# Minibinder mutations against an NlpC/P60 domain-containing protein

Target, an NlpC/P60 domain-containing protein: MKVIAFLLLITFSCYAIQDCDAGAAEIVSAARSQKGVPYSWGGGSWKGKSYGIGKGAHTIGFDCSGLAQYAVYKGTGKIIARVASDQYNDGKCARVAYSARQAGDLVFFGSPPYHVGILSGANTFVEAPKTGEVVKEIQVYSTNRQPYVRRCA

Starting minibinder: QEELEKEYYKILERMKKAYEKFKNEKLKKHIKDLEKYFERFKKGKISEEEFEHALEDFELYVVLFELQ

A model of the two together, with the target as the first chain:
Amino acid sequence: MKVIAFLLLITFSCYAIQDCDAGAAEIVSAARSQKGVPYSWGGGSWKGKSYGIGKGAHTIGFDCSGLAQYAVYKGTGKIIARVASDQYNDGKCARVAYSARQAGDLVFFGSPPYHVGILSGANTFVEAPKTGEVVKEIQVYSTNRQPYVRRCA
Amino acid sequence: QEELEKEYYKILERMKKAYEKFKNEKLKKHIKDLEKYFERFKKGKISEEEFEHALEDFELYVVLFELQ
């Protein structure tokens, strides 16, 4: 009786922990699902990839912050800001020191930021890098990296 | 270099016109940030590639601002 109750409590705790982490895992999964999709300036949103604007008008894809908005929406239901610099200051997501980063966090580059990606691990991220390239997963670089990440999950 | 500076002034003027019409404080902040990027670019503190990426983000901001 007490042993069974103890095991059920442990399993409930494990399930609750897994359910609480589902948002971060889904953010990463959503970002990874878009690998190979072209970069498109002004392209993409929480609704998914789309034609961009200007030089992206003929390309269905994502820019950097459109991919981030998509991934965060898929994992959390939150609709964060559309441009990178505003995503860095978006109060819908917690500000966390880069040293405490986790998969699912948004990593930012530039002061103020002009680029954002989705951490897929402590040292890897998924990004829509620039016109002529595709969504890809690479090692996080330190050049112009902001000292904070944004945790939306 | 000369092409990027032309793009800078085009984007800056577009943002200033939007500010004069709407008086939005967030737009005013983005204008100041854009001007800081240009100063750093002219001083050789950031590369052409970095400045071009920044310009694209500022242009996206003002375009989306005008559409809303």

All structures and outcomes here come from computation, and none has been measured in an experiment.

## Design 1: R40Y/V63L

R40Y/V63L is predicted to weaken binding relative to its parent, the starting sequence. In binder helix 2, R40 hydrogen-bonds to the backbone of target S111, which Y40 only grazes. In helix 3, L63 rests against target I53 as the valine does.

Binder Y37 also loses S111, and binder K26 loses its salt bridge to target D86. New contacts, from binder Y37 to the target P113 backbone and from binder H53 to target Y39 and the P129 backbone, do not compensate. Losing the hold on S111 is a plausible cause, but the mutations are not tested separately. The parent stays.

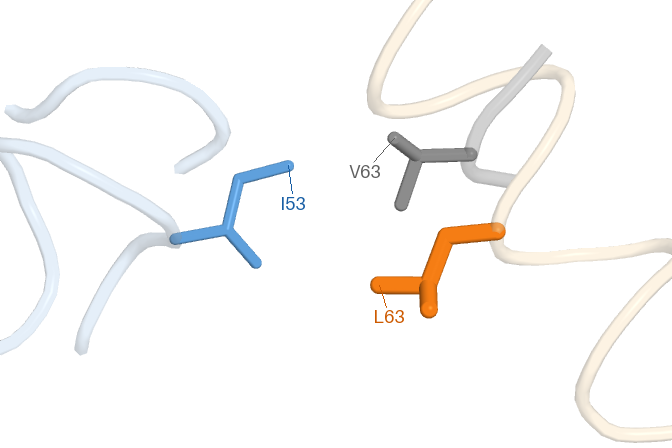
V63L beside target I53, with the old side chain in gray, the new one in orange and the target in blue. Dashes in these pictures mark polar contacts in a single prediction; the text goes by what most predictions agree on, which may be fewer bonds.

## Design 2: E50F

With E50F, predicted binding suffers badly. Binder E50, in helix 3, lies against target Y114 and hydrogen-bonds to target N144. The variant has no reliably modelled pose, so its contacts cannot be read, though a phenyl ring could not make that hydrogen bond. E50 stays.

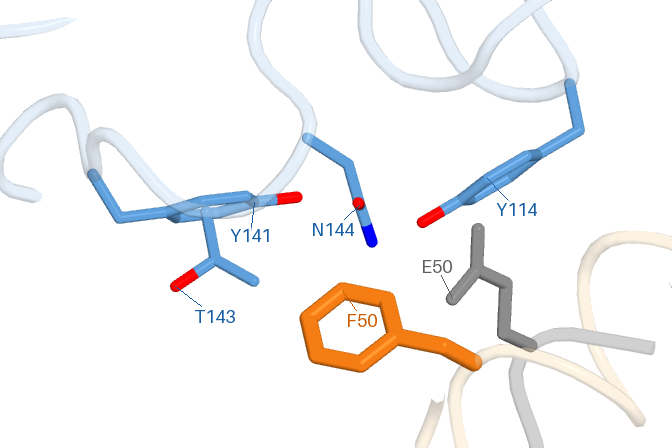
E50F with target Y114, Y141, T143 and N144.

## Design 3: H53R

Between the parent and H53R, the better predicted binder is the variant. Binder H53, in helix 3, touches only target Y114. Arginine keeps that contact, lies against target H115, and hydrogen-bonds to both H115 and the target P129 backbone. Its length and donor-rich guanidinium group probably let it reach these partners while staying against the tyrosine. This design becomes the parent.

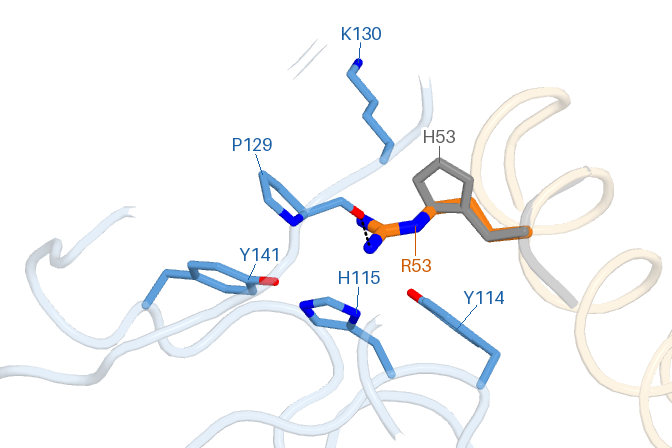
H53R with target Y114, H115, P129, K130 and Y141.

## Design 4: L60I

L60I shows sharply lower predicted affinity than the parent. Binder L60, in helix 3, sits against the hydrophobic target residues W41 and V83. Isoleucine keeps both and adds target G42, and binder E52 gains a salt bridge to target K55. However, binder A54 loses target Y114, and binder E56 loses its backbone hydrogen bond to W41. Branching closer to the backbone may change how the helix seats, even though the side chain is no larger. L60 stays.

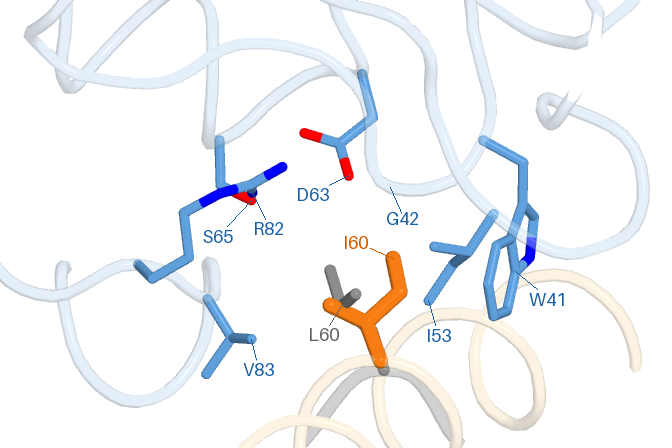
L60I among target residues including W41, G42 and V83.

## Design 5: E50W

For E50W, binding is expected to deteriorate greatly. Tryptophan lies against target Y114, T143 and N144, but the glutamate's hydrogen bond to N144 is gone. Together with E50F, this suggests that aromatic bulk is a poor substitute for a hydrogen-bond acceptor here. The parent is unchanged.

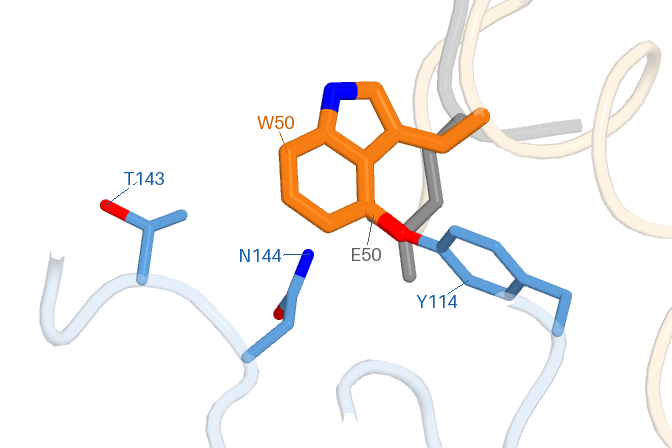
E50W with target Y114, T143 and N144.

## Design 6: K26N

The prediction for K26N is improved binding relative to the parent. In binder helix 2, the lysine's salt bridge to target D86 becomes a hydrogen bond from asparagine. A shorter side chain may give up less freedom on binding, but the contacts alone do not explain the gain. N26 is carried forward.

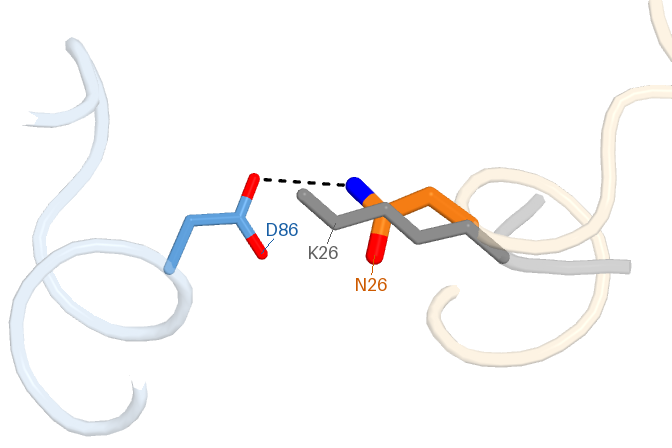
K26N beside target D86.

## Design 7: A54V

With A54V, modelled binding suffers severely. Both residues at this helix 3 position touch target Y114, and binder E50 even gains a hydrogen bond to that tyrosine in the variant. No lost contact accounts for the drop. Valine may be too bulky where the helix passes close to the ring, and it also favors helices less than alanine does. A54 stays.

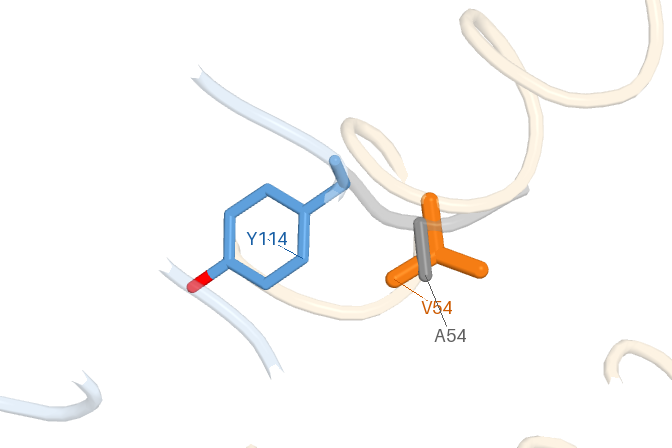
A54V beside target Y114.

## Design 8: H30K/D57M

Of the parent and H30K/D57M, the variant is predicted to bind better. In binder helix 2, K30 replaces the histidine's hydrogen bond to target D86 with a salt bridge. In helix 3, M57 keeps the aspartate's contact with target Y114 and also reaches target S85.

Both changes make chemical sense: one pairs opposite charges, and the other replaces a carboxylate beside an aromatic ring with a flexible, nonpolar chain. Their shares of the gain are unknown, and both pass into the new parent.

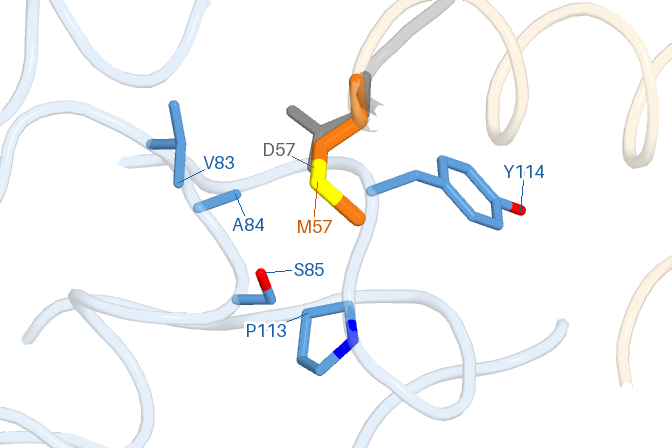
D57M with target V83, A84, S85, P113 and Y114.

## Design 9: R53H

R53H lowers computed affinity relative to the parent. The restored histidine still touches target Y114 but loses the arginine's hydrogen bonds to target H115 and the P129 backbone. An added contact between binder Y37 and Y114 does not make up for them. This reversal agrees with design 3 in a different background and supports the value of arginine's reach. R53 stays.

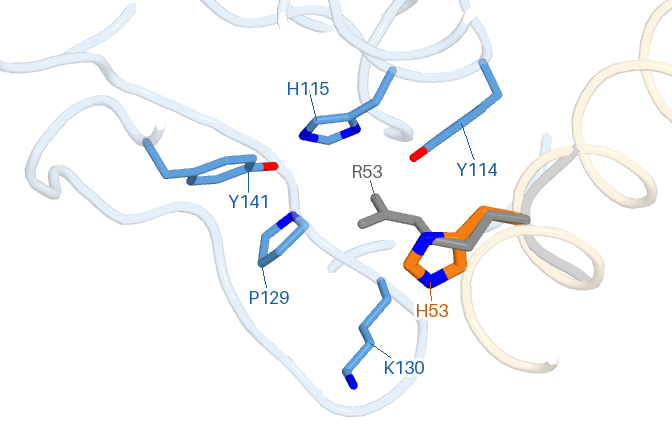
R53H with target Y114, H115, P129, K130 and Y141.

## Design 10: L67M

For L67M, predicted binding persists essentially unchanged. The position is at the end of binder helix 3, where neither residue makes lasting contact with the target. The parent keeps leucine.

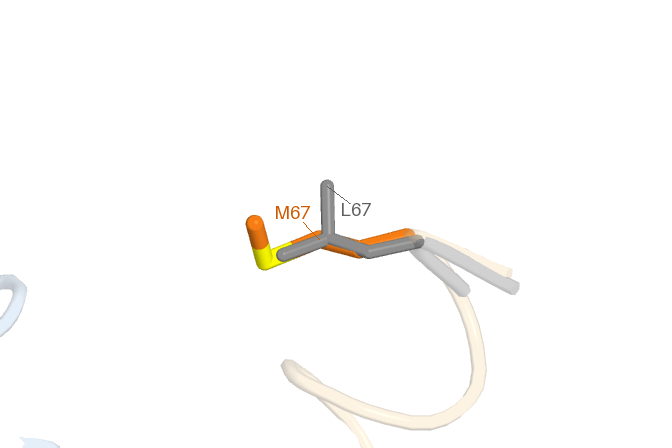
L67M, with no target residue near enough to draw.

## Design 11: V63T

V63T is predicted to bind about as well as the parent. Threonine has nearly the shape of valine and keeps the contact with target I53. Trading a methyl for a hydroxyl appears to cost little, so this part of binder helix 3 may not need a strictly nonpolar residue. V63 is retained.

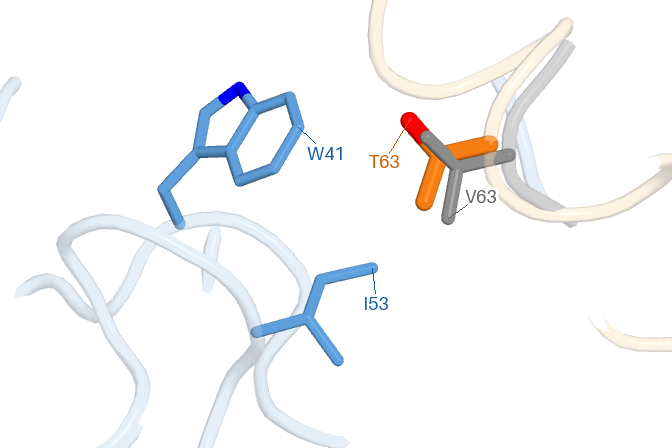
V63T with target W41 and I53.

## Design 12: K30I/E59A

With K30I/E59A, predicted binding suffers heavily. Isoleucine cannot form the lysine's salt bridge to target D86 and makes no lasting target contact. Binder N26 loses its hydrogen bond to D86 as well. In helix 3, A59 still touches target W41, as the glutamate does.

Binder Y37 gains target Y114 and binder M57 gains target V83, without rescuing the design. The release of D86 is a likely cause, although a cost from E59A cannot be excluded. Neither mutation is kept.

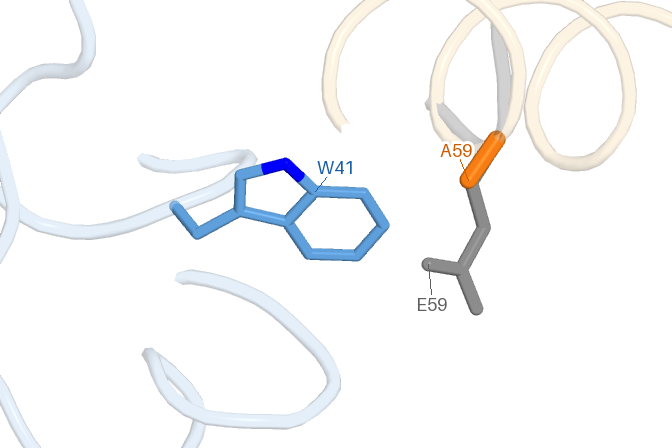
E59A beside target W41.

## Design 13: E7Q/N24D

Between the parent and E7Q/N24D, the prediction favors neither. Binder position 7 is in helix 1 and position 24 is in a loop, and neither engages the target before or after mutation. The pair moves a negative charge between sites outside the interface. The parent stays.

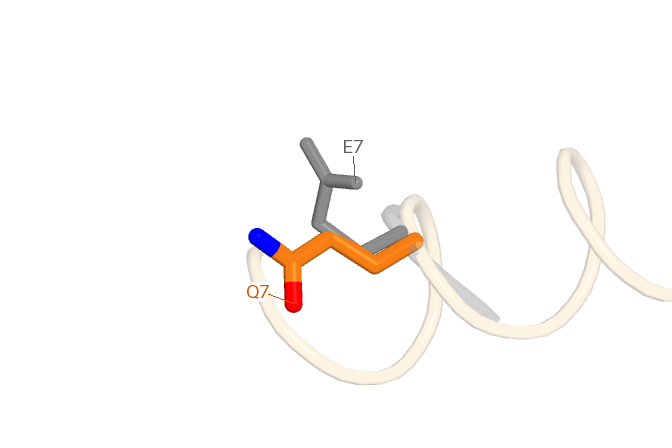
E7Q, with no target residue in drawing range.

## Design 14: E52D/L67M

E52D/L67M roughly matches the parent in modelled affinity. Both positions are in binder helix 3, and neither holds a persistent target contact with its old or new residue. Shortening the acid at 52 thus removes no interaction, and L67M is also neutral alone. Neither is carried forward.

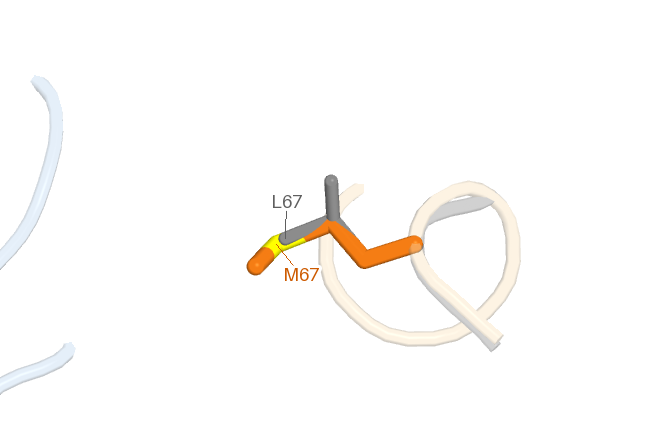
L67M, with no target residue close enough to show.

## Design 15: Y8F

For Y8F, binding is expected to stay about the same. The mutation removes a hydroxyl from binder helix 1, at a position where neither ring engages the target. Y8 stays.

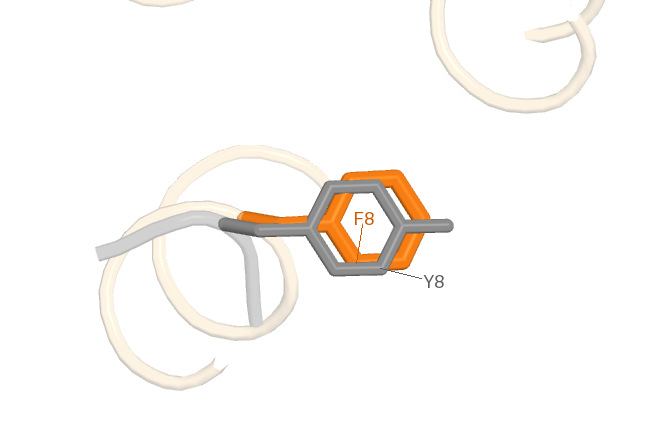
Y8F, with no target residue near enough to appear.

## Design 16: E50R

The prediction for E50R is weakened binding relative to the parent. Arginine touches target N144 but loses both the hydrogen bond to it and the contact with target Y114, while binder Y37 picks up Y114. Like the aromatic replacements, arginine is larger than glutamate and lacks its acceptor oxygens, so size, lost hydrogen bonding or both may be responsible. E50 stays.

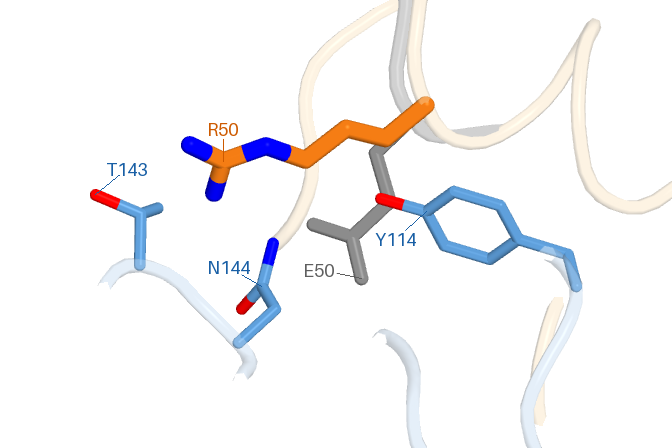
E50R with target Y114, T143 and N144.

## Design 17: E3K

With E3K, predicted binding is largely unaffected. The charge reversal falls near the start of binder helix 1, where neither side chain has a regular partner on the target. The parent is retained.

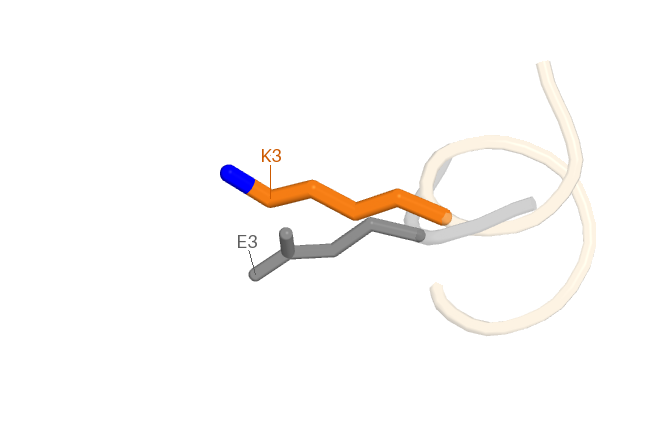
E3K, with no target residue within drawing distance.

## Design 18: K29R

Of the parent and K29R, neither is clearly the better predicted binder. The mutation preserves a positive charge in binder helix 2. Although it adjoins binder K30, which pairs with target D86, neither residue at 29 forms a lasting target contact. K29 stays.

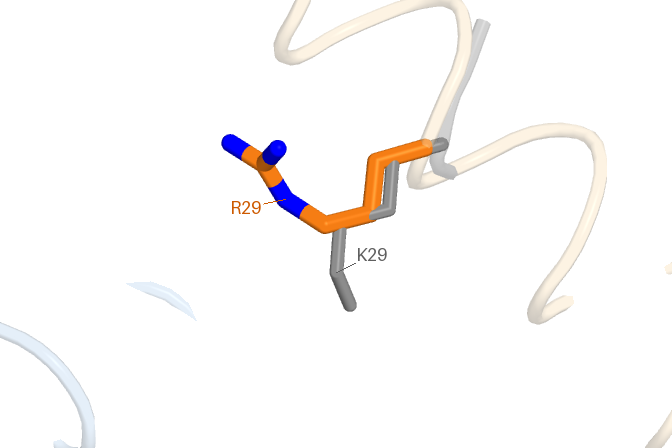
K29R, with no target residue close enough to draw.

## The final design and what the target favors

The best design overall is design 8, which carries K26N/H30K/H53R/D57M. It is predicted to bind far better than the starting sequence, and its interface is modelled with confidence.

Final sequence: QEELEKEYYKILERMKKAYEKFKNENLKKKIKDLEKYFERFKKGKISEEEFERALEMFELYVVLFELQ

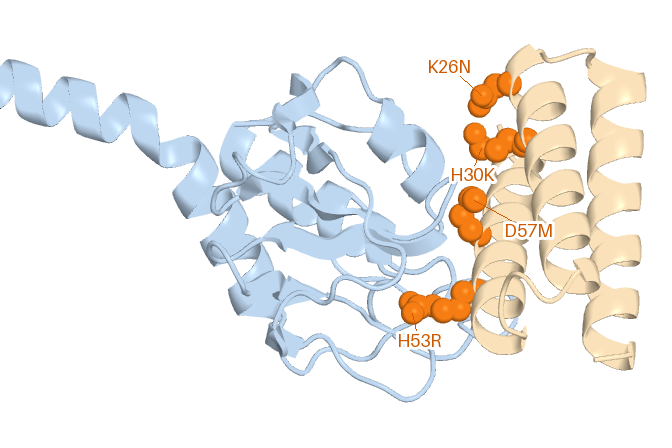
The whole final complex, with the target in pale blue, the binder in pale orange and the side chains that differ from the start as orange spheres.

The predictions favor a close fit of binder helix 3 around target Y114, with a distinct side chain at each position. Position 50 prefers glutamate, which hydrogen-bonds to target N144, over aromatics or arginine. Position 53 prefers arginine, which reaches target H115 and the P129 backbone. Position 54 favors the small alanine over valine. Methionine at 57 touches both Y114 and target S85, though its benefit is seen only together with H30K.

Farther along that helix, the predictions favor leucine over isoleucine at 60, against target W41 and V83, while position 63 accepts valine or threonine beside target I53. Binder E49 and E56 form salt bridges with target K130 and K55, and binder Y61 and L64 lie against target V83 and R82; these four positions are untested. Binder E59 touches W41 and is changed only in a double mutant.

On helix 2, the favored arrangement offers target D86 polar partners, asparagine at 26 and lysine at 30. Binder D33, Y37 and R40 meet the target loop at S111 and P112, with Y37 and R40 hydrogen-bonding to its backbone. The double mutants that release D86 fare worse, so these polar contacts appear worth preserving.

Overall, the predictions argue against bulk at 50, branching next to the backbone at 54 and 60, and trading hydrogen bonds for extra hydrophobic contact. The mutations tried outside the interface, at binder positions 3, 7, 8, 24, 29, 52 and 67, make little predicted difference.